# Nanobody edits against (4S)-4-hydroxy-5-phosphonooxypentane-2,3-dione isomerase

The target was bacterial (4S)-4-hydroxy-5-phosphonooxypentane-2,3-dione isomerase.

Target sequence: MYAVTVRFEINPETADAFLDLMRQNARASVRDEPGCHQFDVCTDADRPGEVFLYEIYDDRAAFEAHLTTAHFISFEAASAPFVSDKQVQCFARVDQ

Starting nanobody, numbered sequentially along the chain: QVQLQESGGGLVQAGGSLRLSCAASGSTMSIIIIGWYRQAPGKQRELVAHSYEDGKTEYADSVKGRFTISRDNAKNTVYLQMNSLKPEDTAVYYCNALVFDESGGYDHYWGQGTQVTVSS

A model of the two together, with the target as the first chain:
Amino acid sequence: MYAVTVRFEINPETADAFLDLMRQNARASVRDEPGCHQFDVCTDADRPGEVFLYEIYDDRAAFEAHLTTAHFISFEAASAPFVSDKQVQCFARVDQ
Amino acid sequence: QVQLQESGGGLVQAGGSLRLSCAASGSTMSIIIIGWYRQAPGKQRELVAHSYEDGKTEYADSVKGRFTISRDNAKNTVYLQMNSLKPEDTAVYYCNALVFDESGGYDHYWGQGTQVTVSS
Repeated sequence: MYAVTVRFEINPETADAFLDLMRQNARASVRDEPGCHQFDVCTDADRPGEVFLYEIYDDRAAFEAHLTTAHFISFEAASAPFVSDKQVQCFARVDQ
Repeated sequence: QVQLQESGGGLVQAGGSLRLSCAASGSTMSIIIIGWYRQAPGKQRELVAHSYEDGKTEYADSVKGRFTISRDNAKNTVYLQMNSLKPEDTAVYYCNALVFDESGGYDHYWGQGTQVTVSS
């Protein structure tokens, strides 16, 4: 298993629009990508400008395939105006 | 940062051929996937072909057997040879580079696009 974490900083005033796009991307990823097993969208009411993703893939190649999907490309283009910062970390080992 | 410059688009008759070029500059050592996407009016941008760092290639089903992606690493240039063109291949073609760094992230970099028009 290969884990990916993403931390977004977004404008809190437009967070609902961003989250609608993100949920569409998350659902499409789990539904349409055989190599995507989990895609969690995490928020906290005390930190309305932060969104955290926890993603599980078969391996690095499955994550790279995710980055080339139509739903990811569409998400990235549509969501770019809402994002002020994005930090990605990848973990090659997942003990479950 | 990576900059991408496409060229080679144009008008061609159905059954004809074109070769697109994409010259990459900047921090090109960080590119892990480079390739081509296309977007027809009113449609989503879709994958055409991409080339991995290890030399593996992938193609959309609609172009397999007709299109070939290749690289010239000395020139930091990727090519798309398009043969047996059909009117449904008409689109703006975009070069894309995926830059991935295990310590911090990934980004897609896009060229400005080049128009390909296939007349019947």

All structures and binding effects here are computational predictions, and none was measured experimentally.

## H108→R

In the binder's CDR3, H108 hydrogen-bonded to the backbone of target L67 and lay against target I73. With arginine there, computed binding went up. R108 kept the backbone bond and traded the I73 contact for a salt bridge to target E76, probably because its long, positive side chain could reach both partners. Binder F100 also gained contact with target E64 and L67, while I33 replaced I32 against E64. This variant became the baseline.

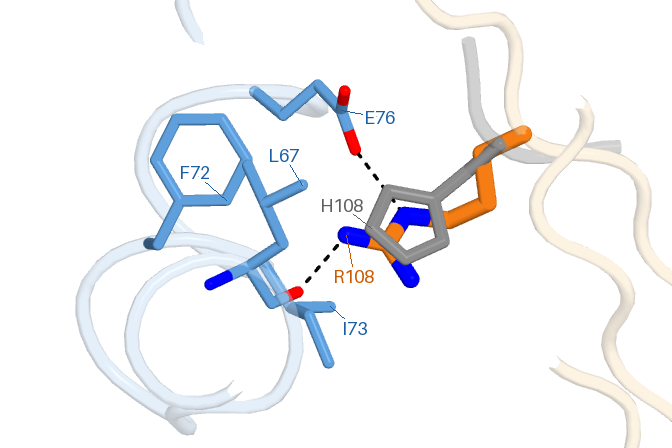
H108→R with the old side chain in gray, the new one in orange and target L67, F72, I73 and E76 in blue. The close-ups each come from a single predicted structure, whose polar contacts are dashed; the description keeps to bonds found in a majority of the models.

## S103→N + G104→F

These CDR3 residues only grazed a target strand, S103 at V88, Q89 and C90, and G104 at C90. The modelled interaction got weaker. Neither new residue held a contact, the binder shifted, and its F100 left target E64 and L67. The loop may have lacked room for larger side chains, though either edit could have been responsible.

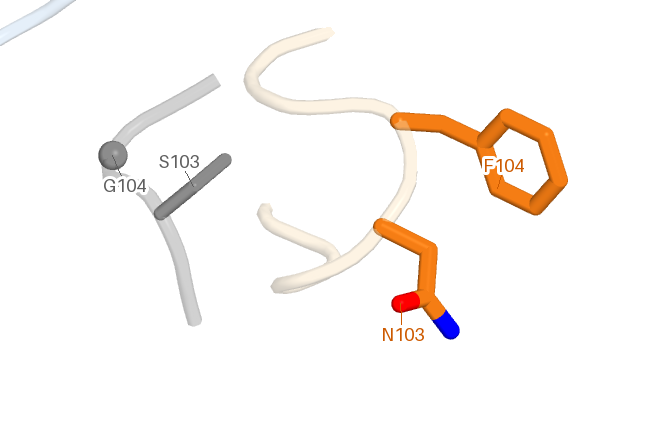
S103→N + G104→F with the old binder laid onto the new pose and no target residue near enough to draw.

## G105→T

Binder G105, in CDR3, brushed target V88. Threonine was expected to hurt binding. It found no lasting partner, and binder I33 and F100 lost their contacts with target E64. A branched side chain may have restricted a backbone that needed glycine's freedom.

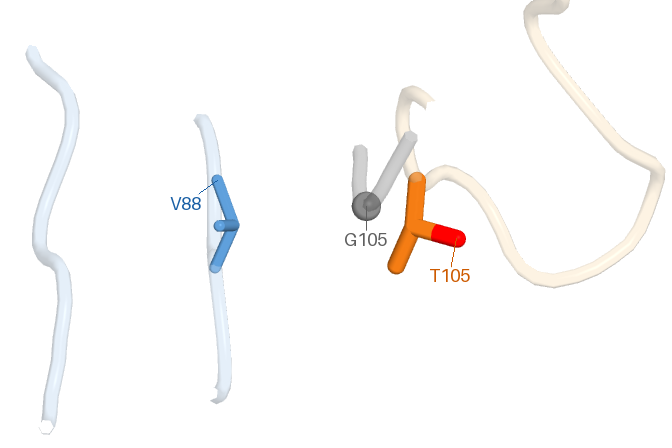
G105→T beside target V88.

## Y106→F

The ring of CDR3 residue Y106 rested on target L67 and F72, and the residue hydrogen-bonded to target E76 and K86. Removing its hydroxyl was predicted to diminish binding. The variant could not be placed reliably on the target, so its contacts were unknown. Since phenylalanine keeps the ring, the hydroxyl's hydrogen bonding probably mattered.

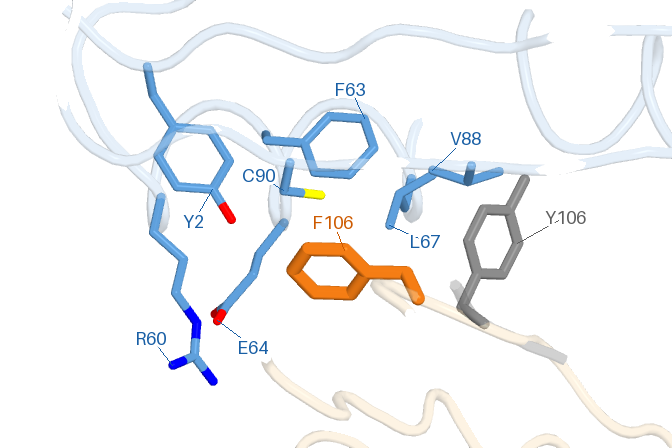
Y106→F among target residues including F63, L67 and V88.

## G104→H

This edit changed only binder G104, which lay at the edge of target C90. Computed binding went down. H104 made no consistent contact, and the binder moved, with Y106 now bonding to target R60 and E64 and F100 losing E64 and L67. A side chain at 104 was apparently enough to disturb the loop.

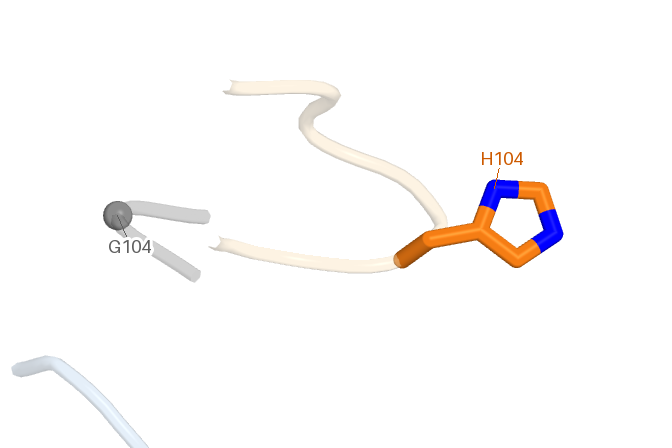
G104→H with the old binder laid onto the new pose and no target residue within drawing range.

## F100→Y + G104→Y

In CDR3, F100 lay against target R60, E64 and L67, while G104 skimmed C90. The pair was predicted to destabilize the complex. Y100 retained only R60, Y104 had no stable partner, and in the shifted pose binder Y106 left target F72 and E76 for R60 and E64. The resemblance to G104→H suggested a problem at 104, without clearing Y100.

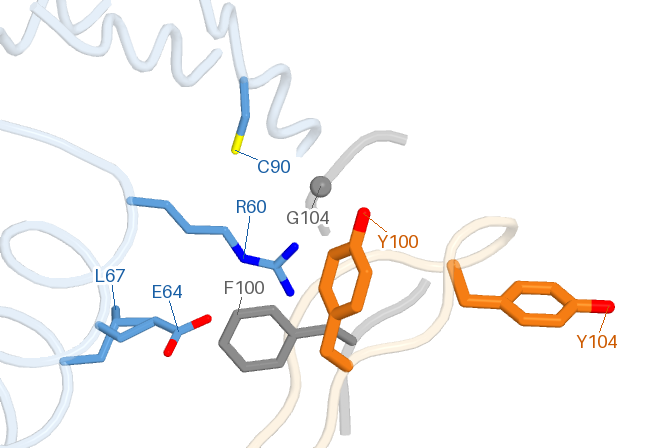
F100→Y + G104→Y with target R60, E64, L67 and C90.

## G104→L

Leucine brought an aliphatic side chain to binder position 104, where glycine had only light contact with target C90. The modelled interaction weakened, and no dependable pose emerged. The difficulty thus extended beyond rings, pointing to a need for glycine's small size or flexibility.

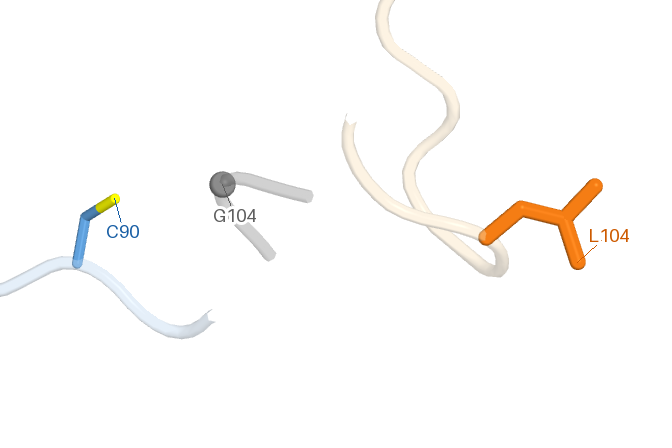
G104→L near target C90, with the variant laid onto the earlier design's pose.

## Y106→R

Arginine replaced the binder tyrosine that sat on target L67 and F72 and bonded to E76 and K86. Computed binding fell sharply, and the binder's placement became uncertain. Arginine might have paired with E76, but it lacked an aromatic ring and could have been repelled by K86. Together with Y106→F, this suggested that the site needed both ring and hydroxyl.

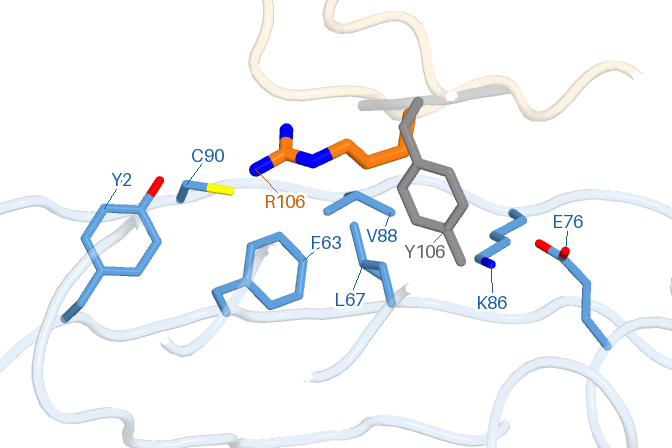
Y106→R with target residues including L67, E76 and K86.

## I33→V + S103→G

Binder I33, in CDR1, touched target E64, and S103 lightly met V88, Q89 and C90. Shrinking both was expected to hurt binding. V33 contacted target T68 instead, G103 held no contact, and binder Q44 lost its hydrogen bond to target S74. That loss may have contributed, but the two edits could not be separated.

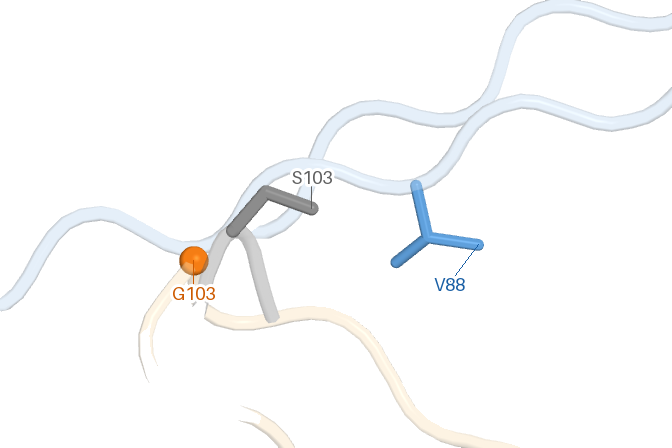
S103→G next to target V88.

## K56→R + E58→K

Neither of these CDR2 residues had a sustained contact with the target. Together the edits were predicted to boost binding, and the variant became the baseline. R56 and K58 also stayed clear of the target, so contacts did not explain the gain. The added positive charge might have favored acidic target residues such as E64 from a distance, but neither edit was tested alone.

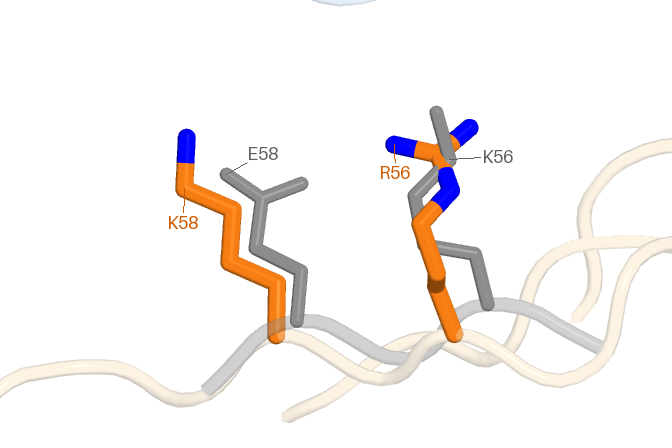
K56→R + E58→K, with no target residue close enough to appear.

## I32→A

Binder I32, in CDR1, had touched target E64 in the starting design but had no regular partner in the baseline. With alanine, the modelled interaction got much stronger. A32 made no steady contact either, but binder G104 gained a backbone hydrogen bond to target R60, and F100 came off L67. Removing bulk may have let CDR3 settle differently, although the contacts did not fully account for so large an effect. The edit was carried into the baseline.

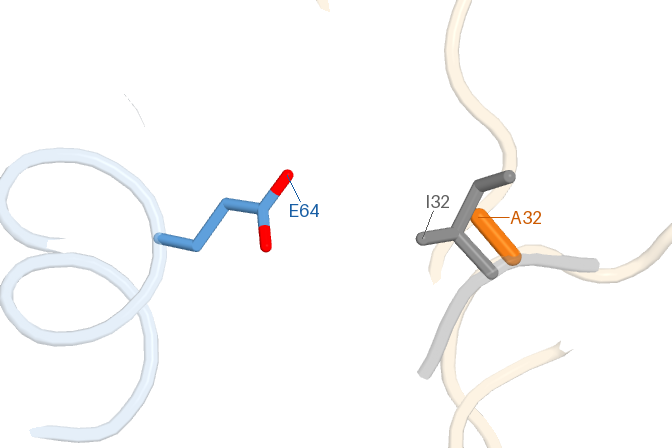
I32→A with target E64.

## Y52→F + F100→D

Binder Y52, in CDR2, grazed target E64, and F100 rested against the same residue. The pair was predicted to destabilize the complex severely. F52 leaned on E64, while salt bridges formed from D100 to target R60 and from binder R56 to E64. However, binder S103 lost the backbone bond it made to target C90 in the baseline, and Q44 left target A70. The new charge pairs apparently could not offset the lost ring and loosened strand contact.

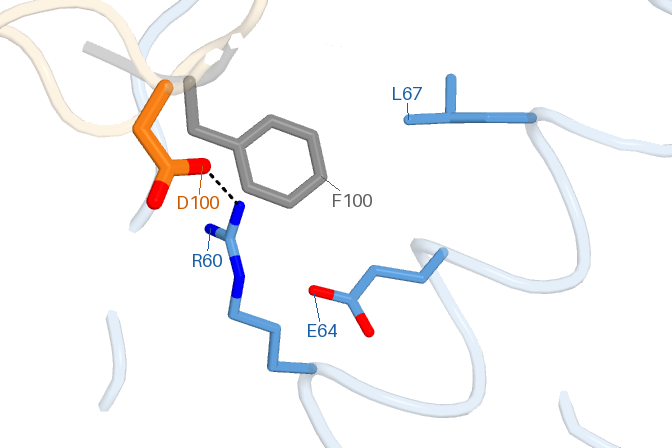
F100→D with target R60, E64 and L67.

## F100→R + G104→V

In the baseline, binder F100 contacted target E64, and the G104 backbone bonded to target R60. Computed binding dropped steeply. R100 formed a salt bridge with E64 but sat near the like-charged R60, and V104 only brushed target V88. The binder's S103 lost target C90, and its Y106 lost F72. Charge repulsion and the loss of glycine were both plausible causes.

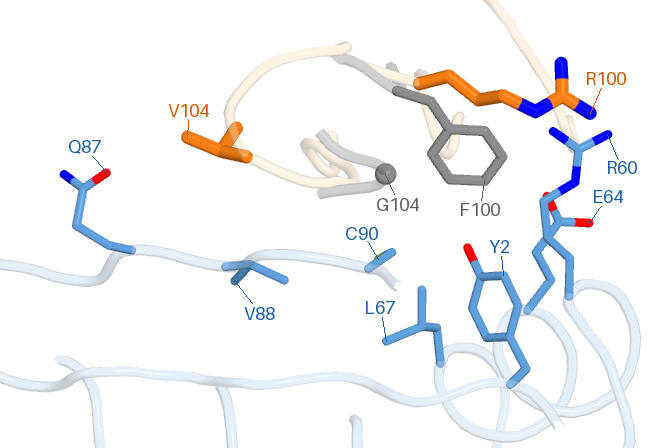
F100→R + G104→V among target residues including R60, E64, V88 and C90.

## L98→M + S103→G

In CDR3, L98 sat against target L67, while S103 touched target Q89 and bonded backbone to backbone with C90. These edits were expected to hurt binding considerably. M98 kept L67, but the G103 backbone bonded to Q89, and binder G104 took over C90 while releasing R60. The Q44 bond to target S74 and the Y106 contact with F72 also disappeared. The loop seemed to have slipped along the strand, though neither edit could be singled out.

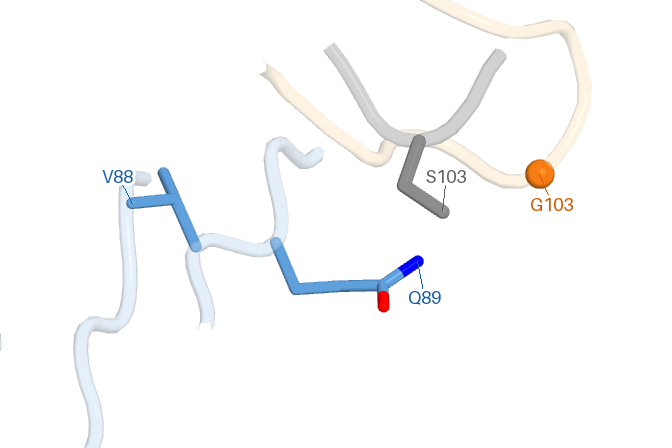
S103→G beside target V88 and Q89.

## L98→A + G104→F

Binder L98 supplied a hydrophobic contact with target L67, and G104 a backbone bond to R60. The modelled interaction became far weaker, with no trustworthy pose to inspect. Alanine may have left a gap beside L67, but replacing G104 alone had already lowered computed binding, so the share due to A98 was unknown.

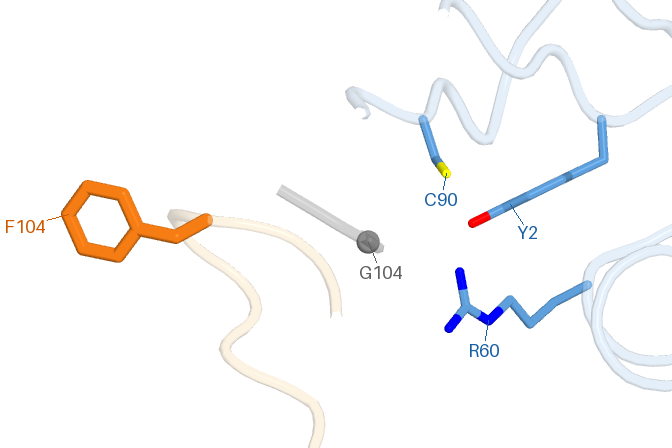
G104→F near target Y2, R60 and C90, with the variant laid onto the earlier design's pose.

## G105→A

Binder G105 sat just within reach of target R60, V88 and C90. Adding a methyl group was predicted to diminish binding greatly. A105 did contact V88 and binder F100 regained target L67, while Q44 lost target A70. These modest changes explained little, but as with threonine, the loop may have needed a conformation that favored glycine.

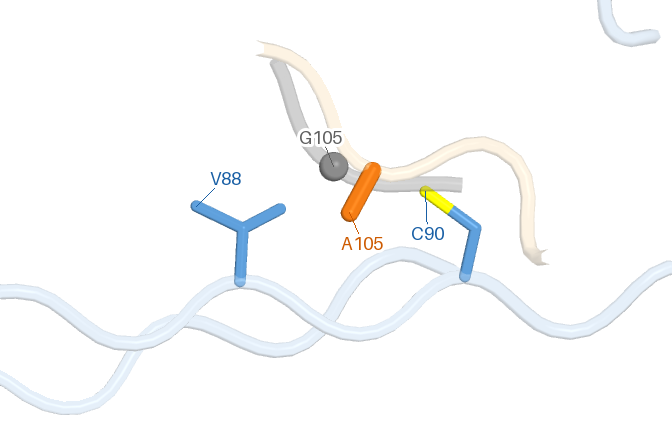
G105→A with target V88 and C90.

## Y52→F

Here binder Y52, marginally in contact with target E64, was edited alone. Computed binding went down. F52 remained just as marginal, so the contacts offered no explanation, though the hydroxyl may have suited this polar surroundings. The decline was smaller than with Y52→F + F100→D, suggesting that aspartate had added a cost of its own.

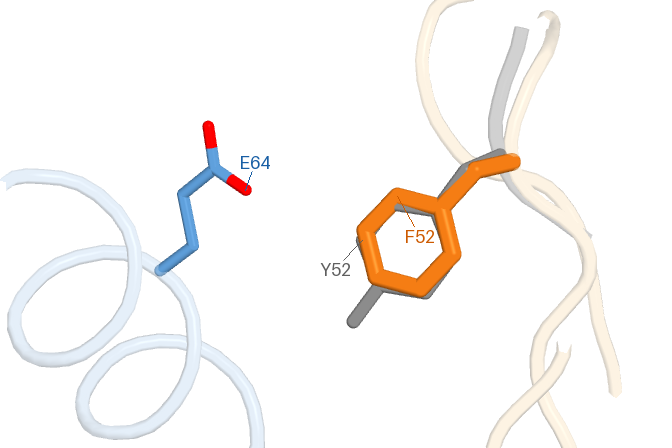
Y52→F near target E64.

## L98→W

Tryptophan replaced the binder leucine that met target L67. The edit was predicted to destabilize the complex markedly, and the binder had no well-defined position. The indole ring was probably too large for a space that leucine fitted.

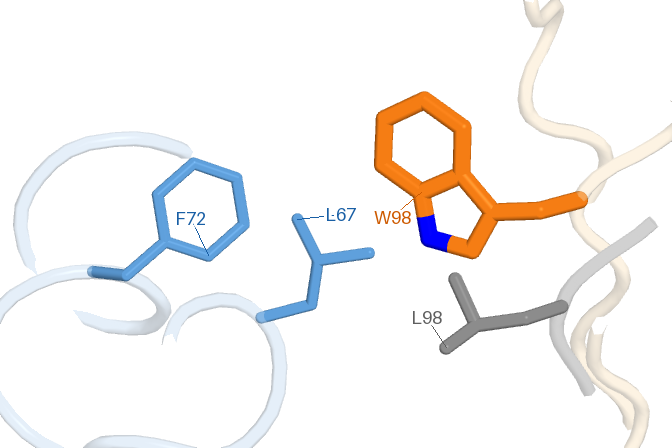
L98→W with target L67 and F72.

## I33→L + F100→H

Both binder residues faced target E64, I33 loosely and F100 closely. The modelled interaction got much weaker. L33 contacted E64, but H100 only skimmed target R60. Binder Y106 left F72 and bonded to R60 and E64, while S103 exchanged its backbone bond with C90 for a bond to the V88 backbone. A smaller, more polar ring may have supported CDR3 less well, though L33 could also have contributed.

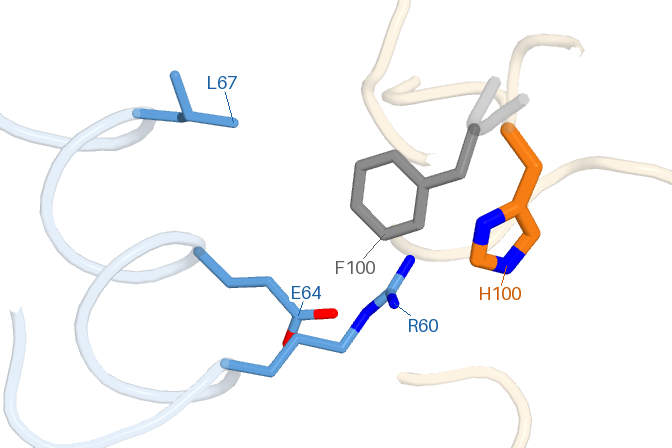
F100→H with target R60, E64 and L67.

## I32→A + K56→R + E58→K + H108→R

The best design overall carried these edits. Its computed binding was far stronger than that of the starting nanobody, and its interface was modelled with confidence.

Final sequence: QVQLQESGGGLVQAGGSLRLSCAASGSTMSIAIIGWYRQAPGKQRELVAHSYEDGRTKYADSVKGRFTISRDNAKNTVYLQMNSLKPEDTAVYYCNALVFDESGGYDRYWGQGTQVTVSS

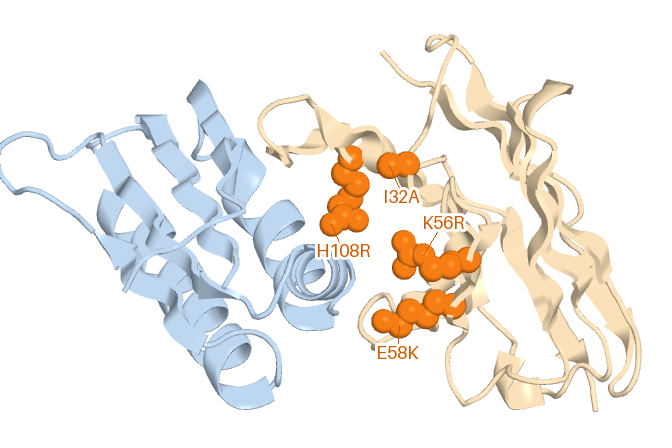
The final complex, with the target in pale blue, the binder in pale orange and the side chains changed from the start as orange spheres.

## What the predictions favored against this target

On the target's helical face, the predictions favored hydrophobic contact combined with well-placed polar groups. Binder Y106 covered target F63, L67 and F72 and bonded to E76 and the strand residue K86, apparently needing both ring and hydroxyl. Arginine at 108 bridged the L67 backbone and E76. Leucine at 98 suited L67, and phenylalanine at 100 lay against E64, although F100 was only ever replaced alongside another edit.

Against the target's strand, the predictions favored the small S103, G104 and G105 segment. The backbone of S103 paired with target C90, and that of G104 bonded to the nearby helical R60. Elsewhere, binder Y37 and W110 met target I73, Q44 met A70 and S74, and H50 met T68, but none of these was edited.

Away from direct contact, the models preferred alanine at binder position 32, the R56 and K58 pair, and tyrosine over phenylalanine at 52. They argued against any tested replacement of G104, G105 or Y106, and against a bulky ring at 98. Variants with a charge at 100, between target R60 and E64, also fared poorly in the predictions despite their new salt bridges.